The target is an Fe-S oxidoreductase from Microbacteriaceae, possibly a single domain of it: MRLGVRWNSREVPHPSVPEPLHSAIHAQEAEHRDAEAWTLTWLEGRAHCRLDALVLVAEQPDGSVSVTSLVGDALSADDDDDDWLT

The starting binder is a nanobody: QVQLVESGGGSVQAGGSLRLSCAASGRFRSIDMMAWFRQAPGKERENVAVIEWIIGATYYAESVKGRFTISRDNAKNTVYLQMNSLKPEDTAVYYCAADVYYPGRVGPFEYFDYWGQGTQVTVSS

In silico complex, binder last:
């Protein structure tokens, strides 16, 4: 089972990372200079690139690129149990 | 350097429910994924469910969709498997598996590196 791919922040993205995500990835690296690593996974056939626990750069169903802050989100949710029902 | 400890296994009648737990401990920066696998006697180990830790995305084997739910408790580094409407074919040793991040761990990951010892689930007809 292919789970994903991981690469160091501010290094060349892994070849499997879709080209449309590259500019957002680079912009987030500039915003998060202390970040360590990207993790690419696939959710419903679309690429999701997460930088540490800071930001998610993802393909949307319409082909656009979204950038979502993860700070104060699922990792910091007031009740961690809320995430277990998906 | 990572330990996974399963609990919650046991015997139950068909149609019953069980909840498995698996706690992760050891040296890692963060959990990336956790999963449940099972192995019945004479069969190969199969994936049951996977959870991507931070985003919360889940995957289920077709044979358990609608009956099993994977979830997590971030504060306890613990993954759960709620098993409802159990059938005799669910009888197996259930294993917890994890993929964790630590600095320098790059490249593709296709396999879970850390596995628990397993917990027996037995469903009587």
């Amino acid at each position: 089972m292919r789970l994903g791919v991981r690469w160091n922040s501010r290094e060349v993205p892994h070849p499997s990372v879709p080209e449309p995500l590259h500019s957002a990835i680079h912009a987030q690296e500039a915003e998060h200079r202390d970040a360590e690593a990207w993790t690419l996974t696939w959710l419903e056939g679309r690429a999701h690139c997460r930088l540490d626990a800071l930001v998610l750069v993802a393909e949307q169903p319409d082909g656009s690129v979204s950038v979502t802050s993860l700070v104060g989100d699922a990792l910091s949710a007031d009740d961690d149990d809320d995430d277990w029902l998906t | 350097q990572v330990q996974l400890v399963e609990s919650g296994g046991g015997s139950v009648q068909a149609g019953g429910s069980l909840r498995l737990s698996c706690a992760a401990s050891g040296r890692f920066r963060s959990i990336d994924m956790m999963a449940w696998f099972r192995q019945a006697p004479g069969k190969e180990r199969e994936n049951v469910a996977v959870i991507e830790w931070i985003i919360g995305a889940t995957y289920y084997a077709e044979s358990v969709k609608g009956r099993f739910t994977i979830s997590r408790d971030n504060a306890k580094n613990t993954v759960y498997l709620q098993m409802n409407s159990l059938k005799p074919e669910d009888t197996a040793v259930y294993y917890c598996a994890a993929d964790v991040y630590y600095p320098g761990r790059v490249g593709p990951f296709e396999y879970f590196d850390y596995w628990g010892q397993g917990t027996q689930v037995t469903v009587s007809s």

Residues are numbered sequentially along each chain, not by an antibody scheme. All structures and outcomes here are computed: a prediction, not an assay, decides how each variant fares.

The site consists of several target strands and their neighboring loops. The nanobody's CDR3 runs along the target's N-terminal segment, where binder Gly107 and Phe109 form backbone hydrogen bonds. Binder Asp32 and Asp99 pair with target Arg6, Asp32 also reaches target Arg50, and binder Arg29 pairs with target Glu36. In CDR2, Ile54 and Ile55 meet a surface formed by target Arg50, Leu56 and Leu70. Every substitution is made in the binder, and each variant is compared with the baseline, the best design up to that point.

The first variant, A57I with V106T, comes out ahead in the prediction. In CDR2, Ala57 only grazes target Leu43, whereas the longer isoleucine rests against it. In CDR3, Thr106 keeps the contacts that valine makes with target Arg6 and Trp7. Better hydrophobic contact at 57 is a plausible cause, but the pose also shifts and neither substitution is tested alone. Both enter the baseline.

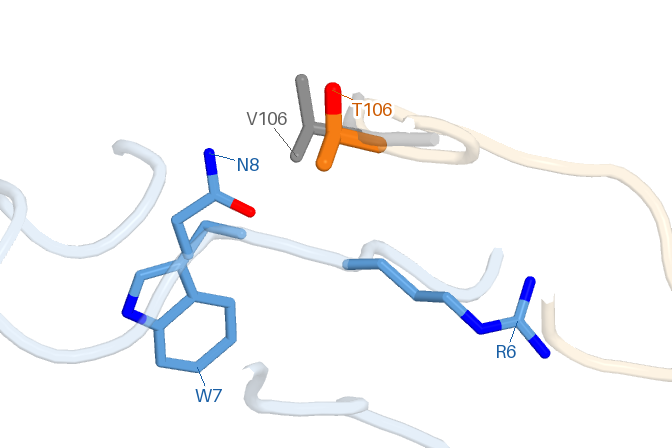
V106T beside target Arg6, Trp7 and Asn8, with the old side chain in gray, the new one in orange and target residues in blue. In every panel, a dashed line is a polar contact in that particular model; the text goes by what most predictions agree on, which may be fewer bonds.

I57N with P108A is less likely to bind, by the model. Polar Asn57 gives up the contact with target Leu43, while position 108 in CDR3 trades target His14 for Leu3. A new hydrogen bond from binder Glu52 to target His48 does not make up the difference. The baseline is unchanged, as it is whenever a variant falls behind.

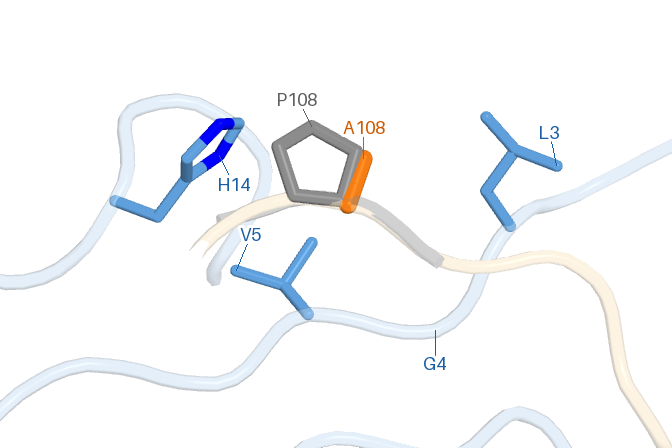
P108A with target Leu3, Gly4, Val5 and His14.

Combining I55N and Y111D is predicted to be harmful. Ile55 lies against target Leu56 and Leu70, but asparagine only brushes Leu56. Tyr111, in CDR3, covers target Gly4 and Thr41 and hydrogen-bonds to the backbone of Trp42; the short aspartate does neither. The pose shifts, and either loss could be responsible.

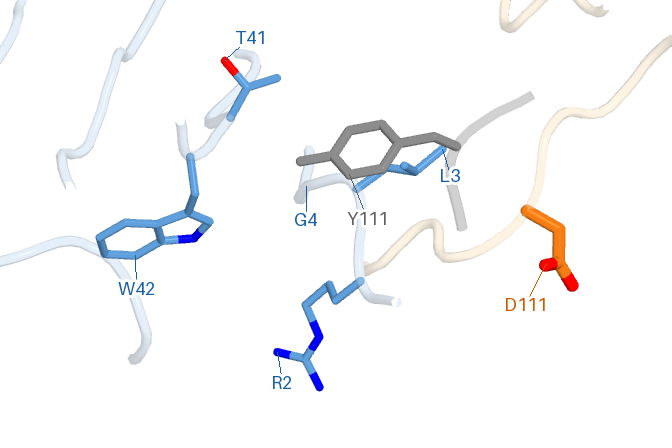
Y111D with target Arg2, Leu3, Gly4, Thr41 and Trp42.

The variant carrying I55V and F109N comes out behind in the prediction. Val55 still reaches both target leucines. Phe109 lies across target Gly4, Val5, Arg6 and Thr39, whereas Asn109 makes only glancing contacts in a shifted pose and loses the backbone hydrogen bond to Gly4. This suggests that a nonpolar side chain at 109 helps hold the two backbones together.

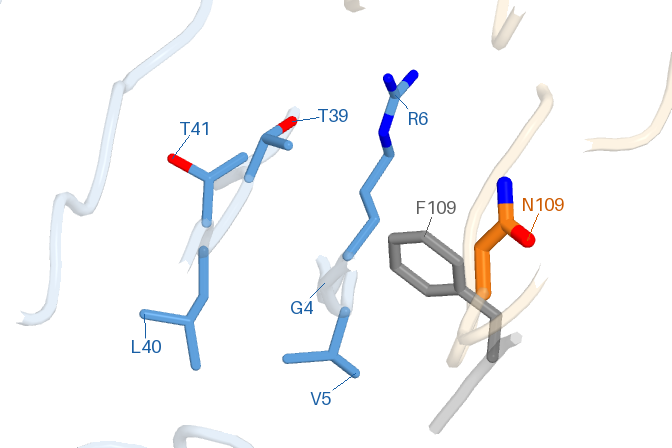
F109N with target Gly4, Val5, Arg6, Thr39, Leu40 and Thr41.

On its own, Y111E is predicted to be deleterious. Glutamate merely skims target Met1 and Leu3, and the tyrosine's contacts with Gly4, Thr41 and Trp42 disappear. Binder Phe109 gains a backbone hydrogen bond to target Leu3, without rescuing the variant. An acid appears to be a poor replacement for this aromatic ring, consistent with the variant containing Asp111.

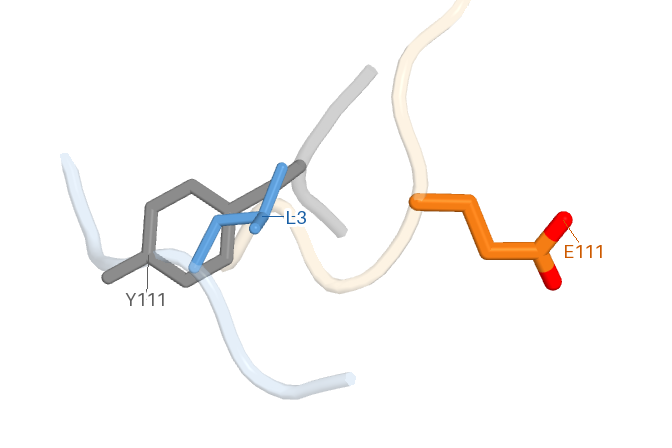
Y111E near target Leu3, with the old binder laid onto the new pose.

Y101T makes the nanobody far less likely to bind, by the model. In the baseline, this CDR3 tyrosine sits against target Ala37. With threonine, no reliable placement of the binder emerges. One lost contact hardly explains so large an effect, though a small branched residue presumably cannot fill the ring's space.

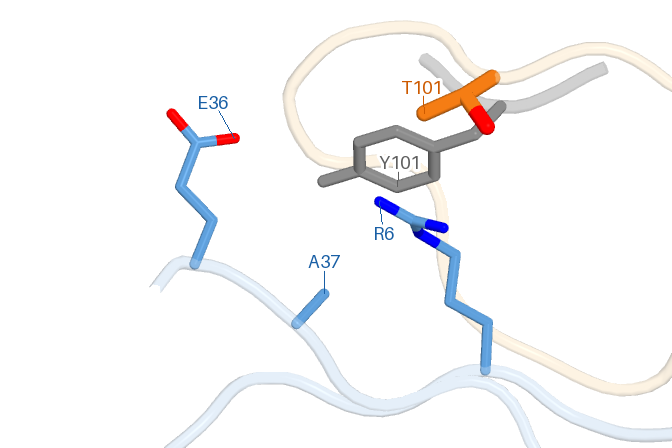
Y101T with target Arg6, Glu36 and Ala37.

Together, I55D and D99Y are predicted to be strongly deleterious, and the model cannot settle on a complex. The first puts a charge where isoleucine meets target Leu56 and Leu70. The second removes a CDR3 carboxylate that pairs with target Arg6. Both are chemically unfavorable on their face, and their shares cannot be separated.

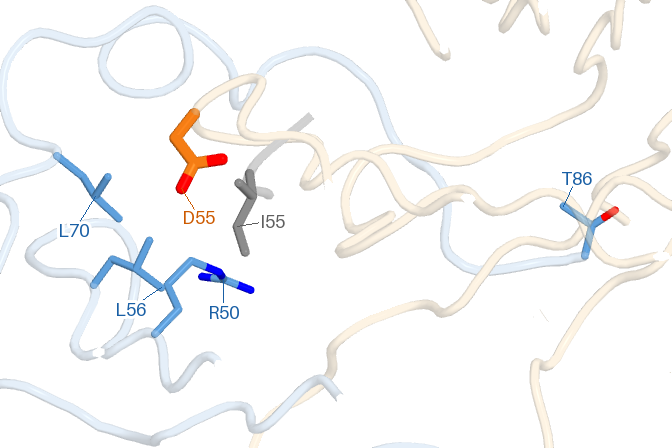
I55D with target Arg50, Leu56, Leu70 and Thr86.

S30R with Y102V is predicted to be beneficial. Ser30, in CDR1, has no lasting contact with the target, but arginine reaches target Asp52 and forms a salt bridge, despite lying near the like-charged Arg50. Neither tyrosine nor valine at 102 engages the target steadily. Binder Val50, Tyr59 and Phe112 also gain contact with target Leu3. The new charge pair is an attractive explanation, although an indirect effect of Val102 remains possible. Both substitutions are carried forward.

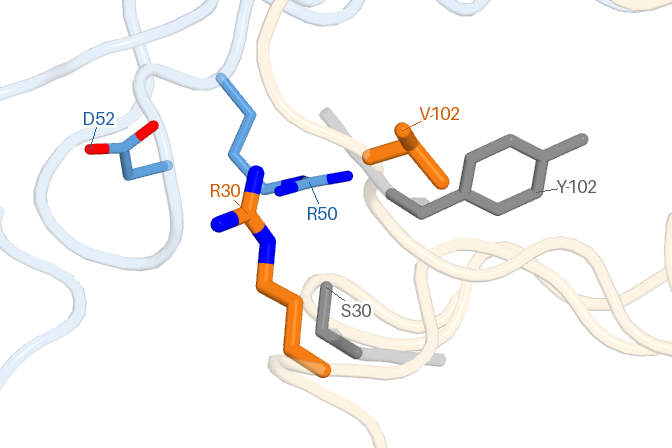
S30R and Y102V, with target Arg50 and Asp52.

The pair I55M and P108D falls far behind in the prediction, leaving the binder without a dependable pose. Methionine is nonpolar but more flexible than the isoleucine that meets target Leu56 and Leu70. Pro108 has only slight contact with target Gly4 and Val5, so its replacement may matter through loop shape or the added charge.

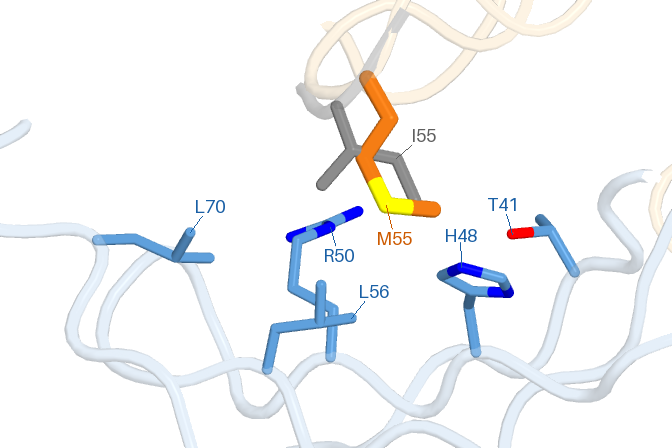
I55M with target Thr41, His48, Arg50, Leu56 and Leu70.

With P108L and F109Y, the binder is less likely to bind, by the model. Leu108 reaches target Arg2 and Val5. Tyr109 adds contact and a backbone hydrogen bond with target Leu3, but lacks phenylalanine's contacts with Val5 and Thr39. As the pose shifts, binder Val50 and Tyr59 lose target Leu3. The local gains may therefore come at the expense of the fit elsewhere.

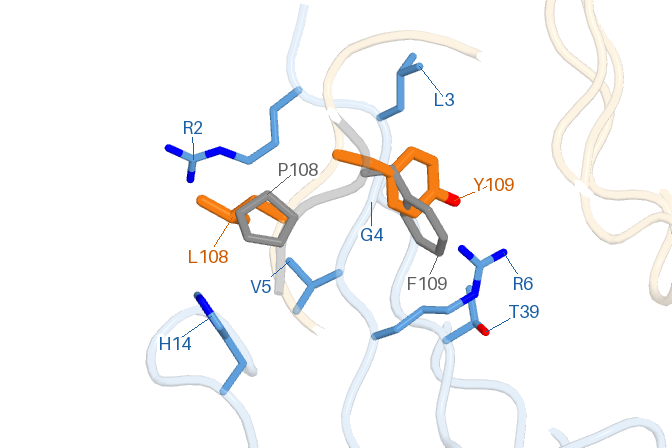
F109Y and P108L with target Arg2, Leu3, Gly4, Val5, Arg6, His14 and Thr39.

V50L with Y101L is predicted to be very harmful. In CDR2, Leu50 touches target Leu3 just as valine does. Leu101 stays beside target Arg6 and Glu36, but loses the tyrosine's hydrogen bond to Glu36 and its contact with Ala37. The pose moves, and the backbone hydrogen bond between binder Gly107 and target Arg6 is lost as well.

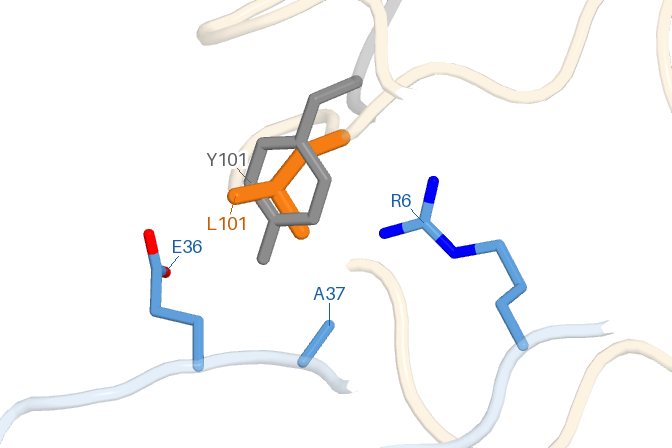
Y101L with target Arg6, Glu36 and Ala37.

Introducing R30P and I54P leaves the design far behind in the prediction, with no trustworthy arrangement of the complex. Arg30 supplies the salt bridge to target Asp52, and Ile54 leans on target Arg50 and Ala53. Proline also restricts the backbone and lacks an amide hydrogen, so either loop may be distorted.

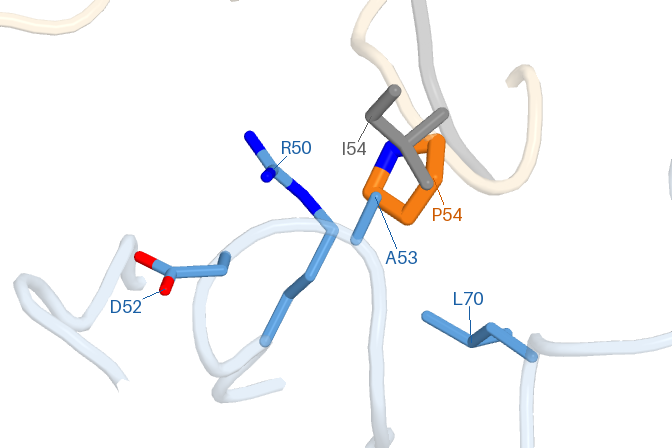
I54P with target Arg50, Asp52, Ala53 and Leu70, the variant laid onto the earlier design's pose.

R30S with I57S is much less likely to bind, by the model. Returning to Ser30 removes the salt bridge to target Asp52. Ser57 still touches target Leu43 but no longer His48, and in the shifted pose binder Ile55 loses target Leu70. The result fits a role for the longer side chains at 30 and 57, without showing which matters more.

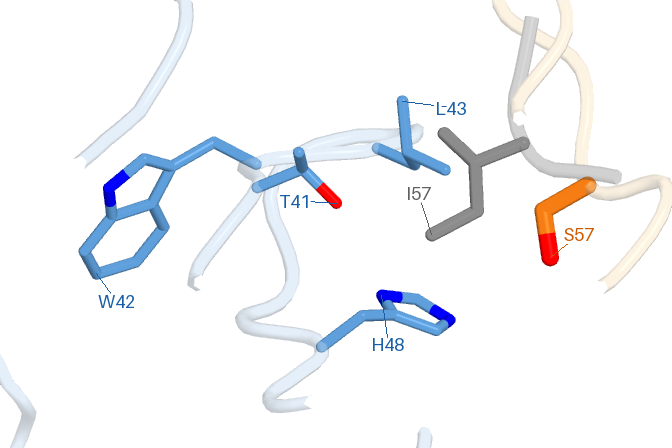
I57S with target Thr41, Trp42, Leu43 and His48.

The prediction for R29Y with G107I is strongly deleterious. Tyrosine in CDR1 cannot reproduce the salt bridge from Arg29 to target Glu36 and finds no stable partner. Ile107 loses the backbone hydrogen bond that glycine makes to target Arg6, perhaps because a branched side chain does not suit this close approach. Binder Tyr101 also loses contact with target Ala37.

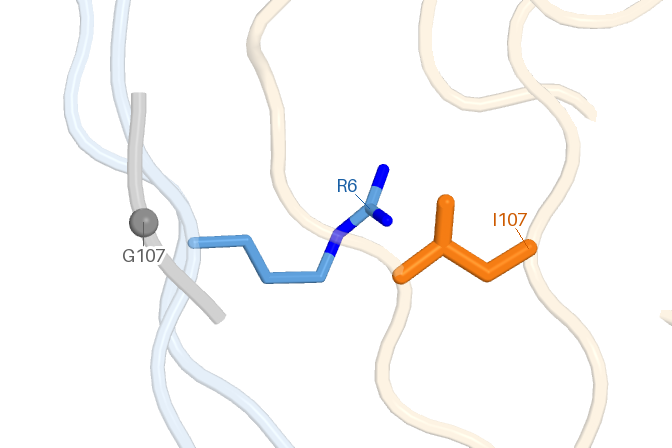
G107I near target Arg6, with the old binder laid onto the new pose.

Y101L alone comes out far behind in the prediction. Leucine retains contact with target Glu36, but not the hydrogen bond to it or the contacts with Arg6 and Ala37. This substitution is thus enough for a large loss without V50L. Since threonine also fares badly, the position seems to need tyrosine's ring, its reach or both.

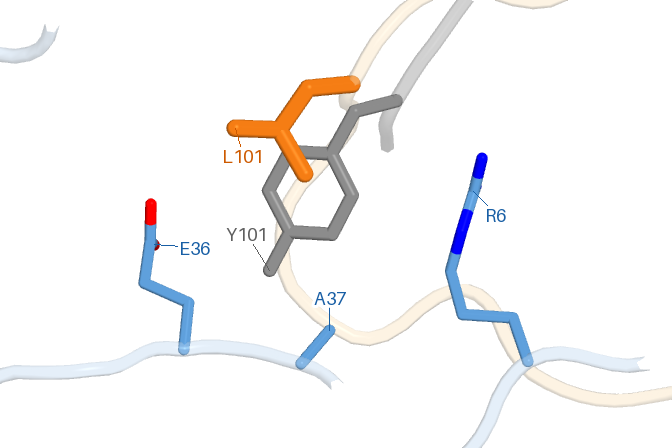
Y101L as a single substitution, with target Arg6, Glu36 and Ala37.

F109I is predicted to be helpful. Isoleucine keeps the contacts with target Gly4, Val5 and Arg6, gives up Thr39, and forms backbone hydrogen bonds to both Leu3 and Gly4. A β-branched, nonpolar residue favors an extended backbone and may suit this pairing. The extra hydrogen bond is unlikely to be the whole reason, since the Tyr109 variant has it too. The substitution is kept.

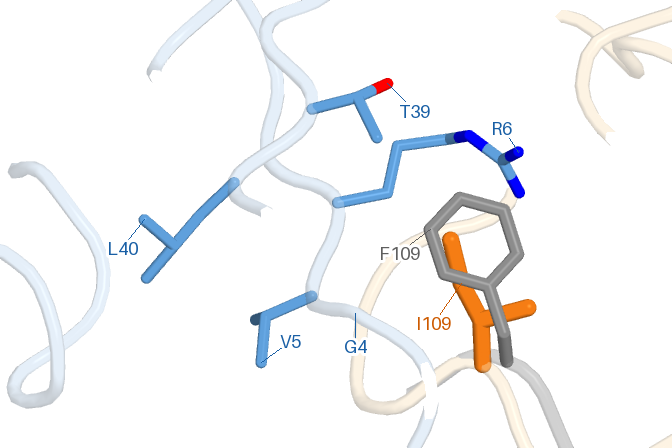
F109I with target Gly4, Val5, Arg6, Thr39 and Leu40.

The best design overall carries S30R, A57I, Y102V, V106T and F109I. It comes out far ahead of the start in the prediction, with a moderately confident interface.

Its sequence is: QVQLVESGGGSVQAGGSLRLSCAASGRFRRIDMMAWFRQAPGKERENVAVIEWIIGITYYAESVKGRFTISRDNAKNTVYLQMNSLKPEDTAVYYCAADVYVPGRTGPIEYFDYWGQGTQVTVSS

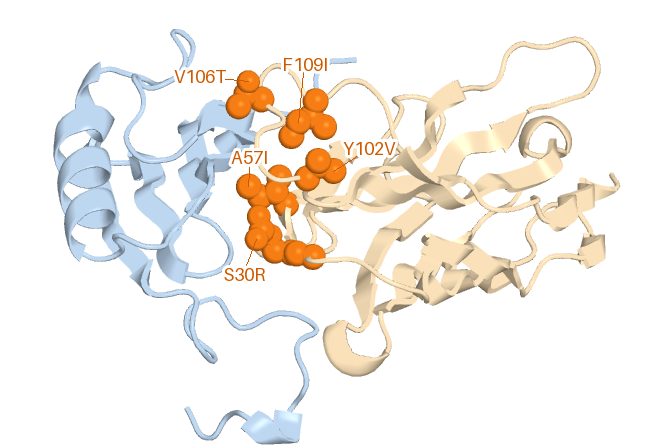
The final complex, with the target in pale blue, the binder in pale orange and the side chains that differ from the start as orange spheres.

Against this target, the predictions favor a CDR3 that pairs its backbone with target Leu3, Gly4 and Arg6, with glycine at binder position 107 and isoleucine at 109. The clearest single-position preferences are tyrosine at 101, beside target Glu36 and Ala37, and isoleucine over phenylalanine at 109. Tyrosine is also favored over glutamate at 111, although it makes no steady contact in the final complex.

The remaining preferences rest on paired substitutions or retained contacts. In CDR2, the predictions favor isoleucines at 54, 55 and 57, covering target Ala53, Leu56, Leu70, Leu43 and His48. They also favor complementary charges: binder Asp32 and Asp99 for target Arg6, Asp32 and Glu52 for target Arg50, and Arg29 for target Glu36. Binder Arg30 lies against target Asp52, though their salt bridge is absent from the final complex. The changes to avoid, by the model, are polar or charged residues at 55, 57 and 109, acids at 111, smaller aliphatic or polar residues at 101, bulk at 107, and prolines at 30 and 54.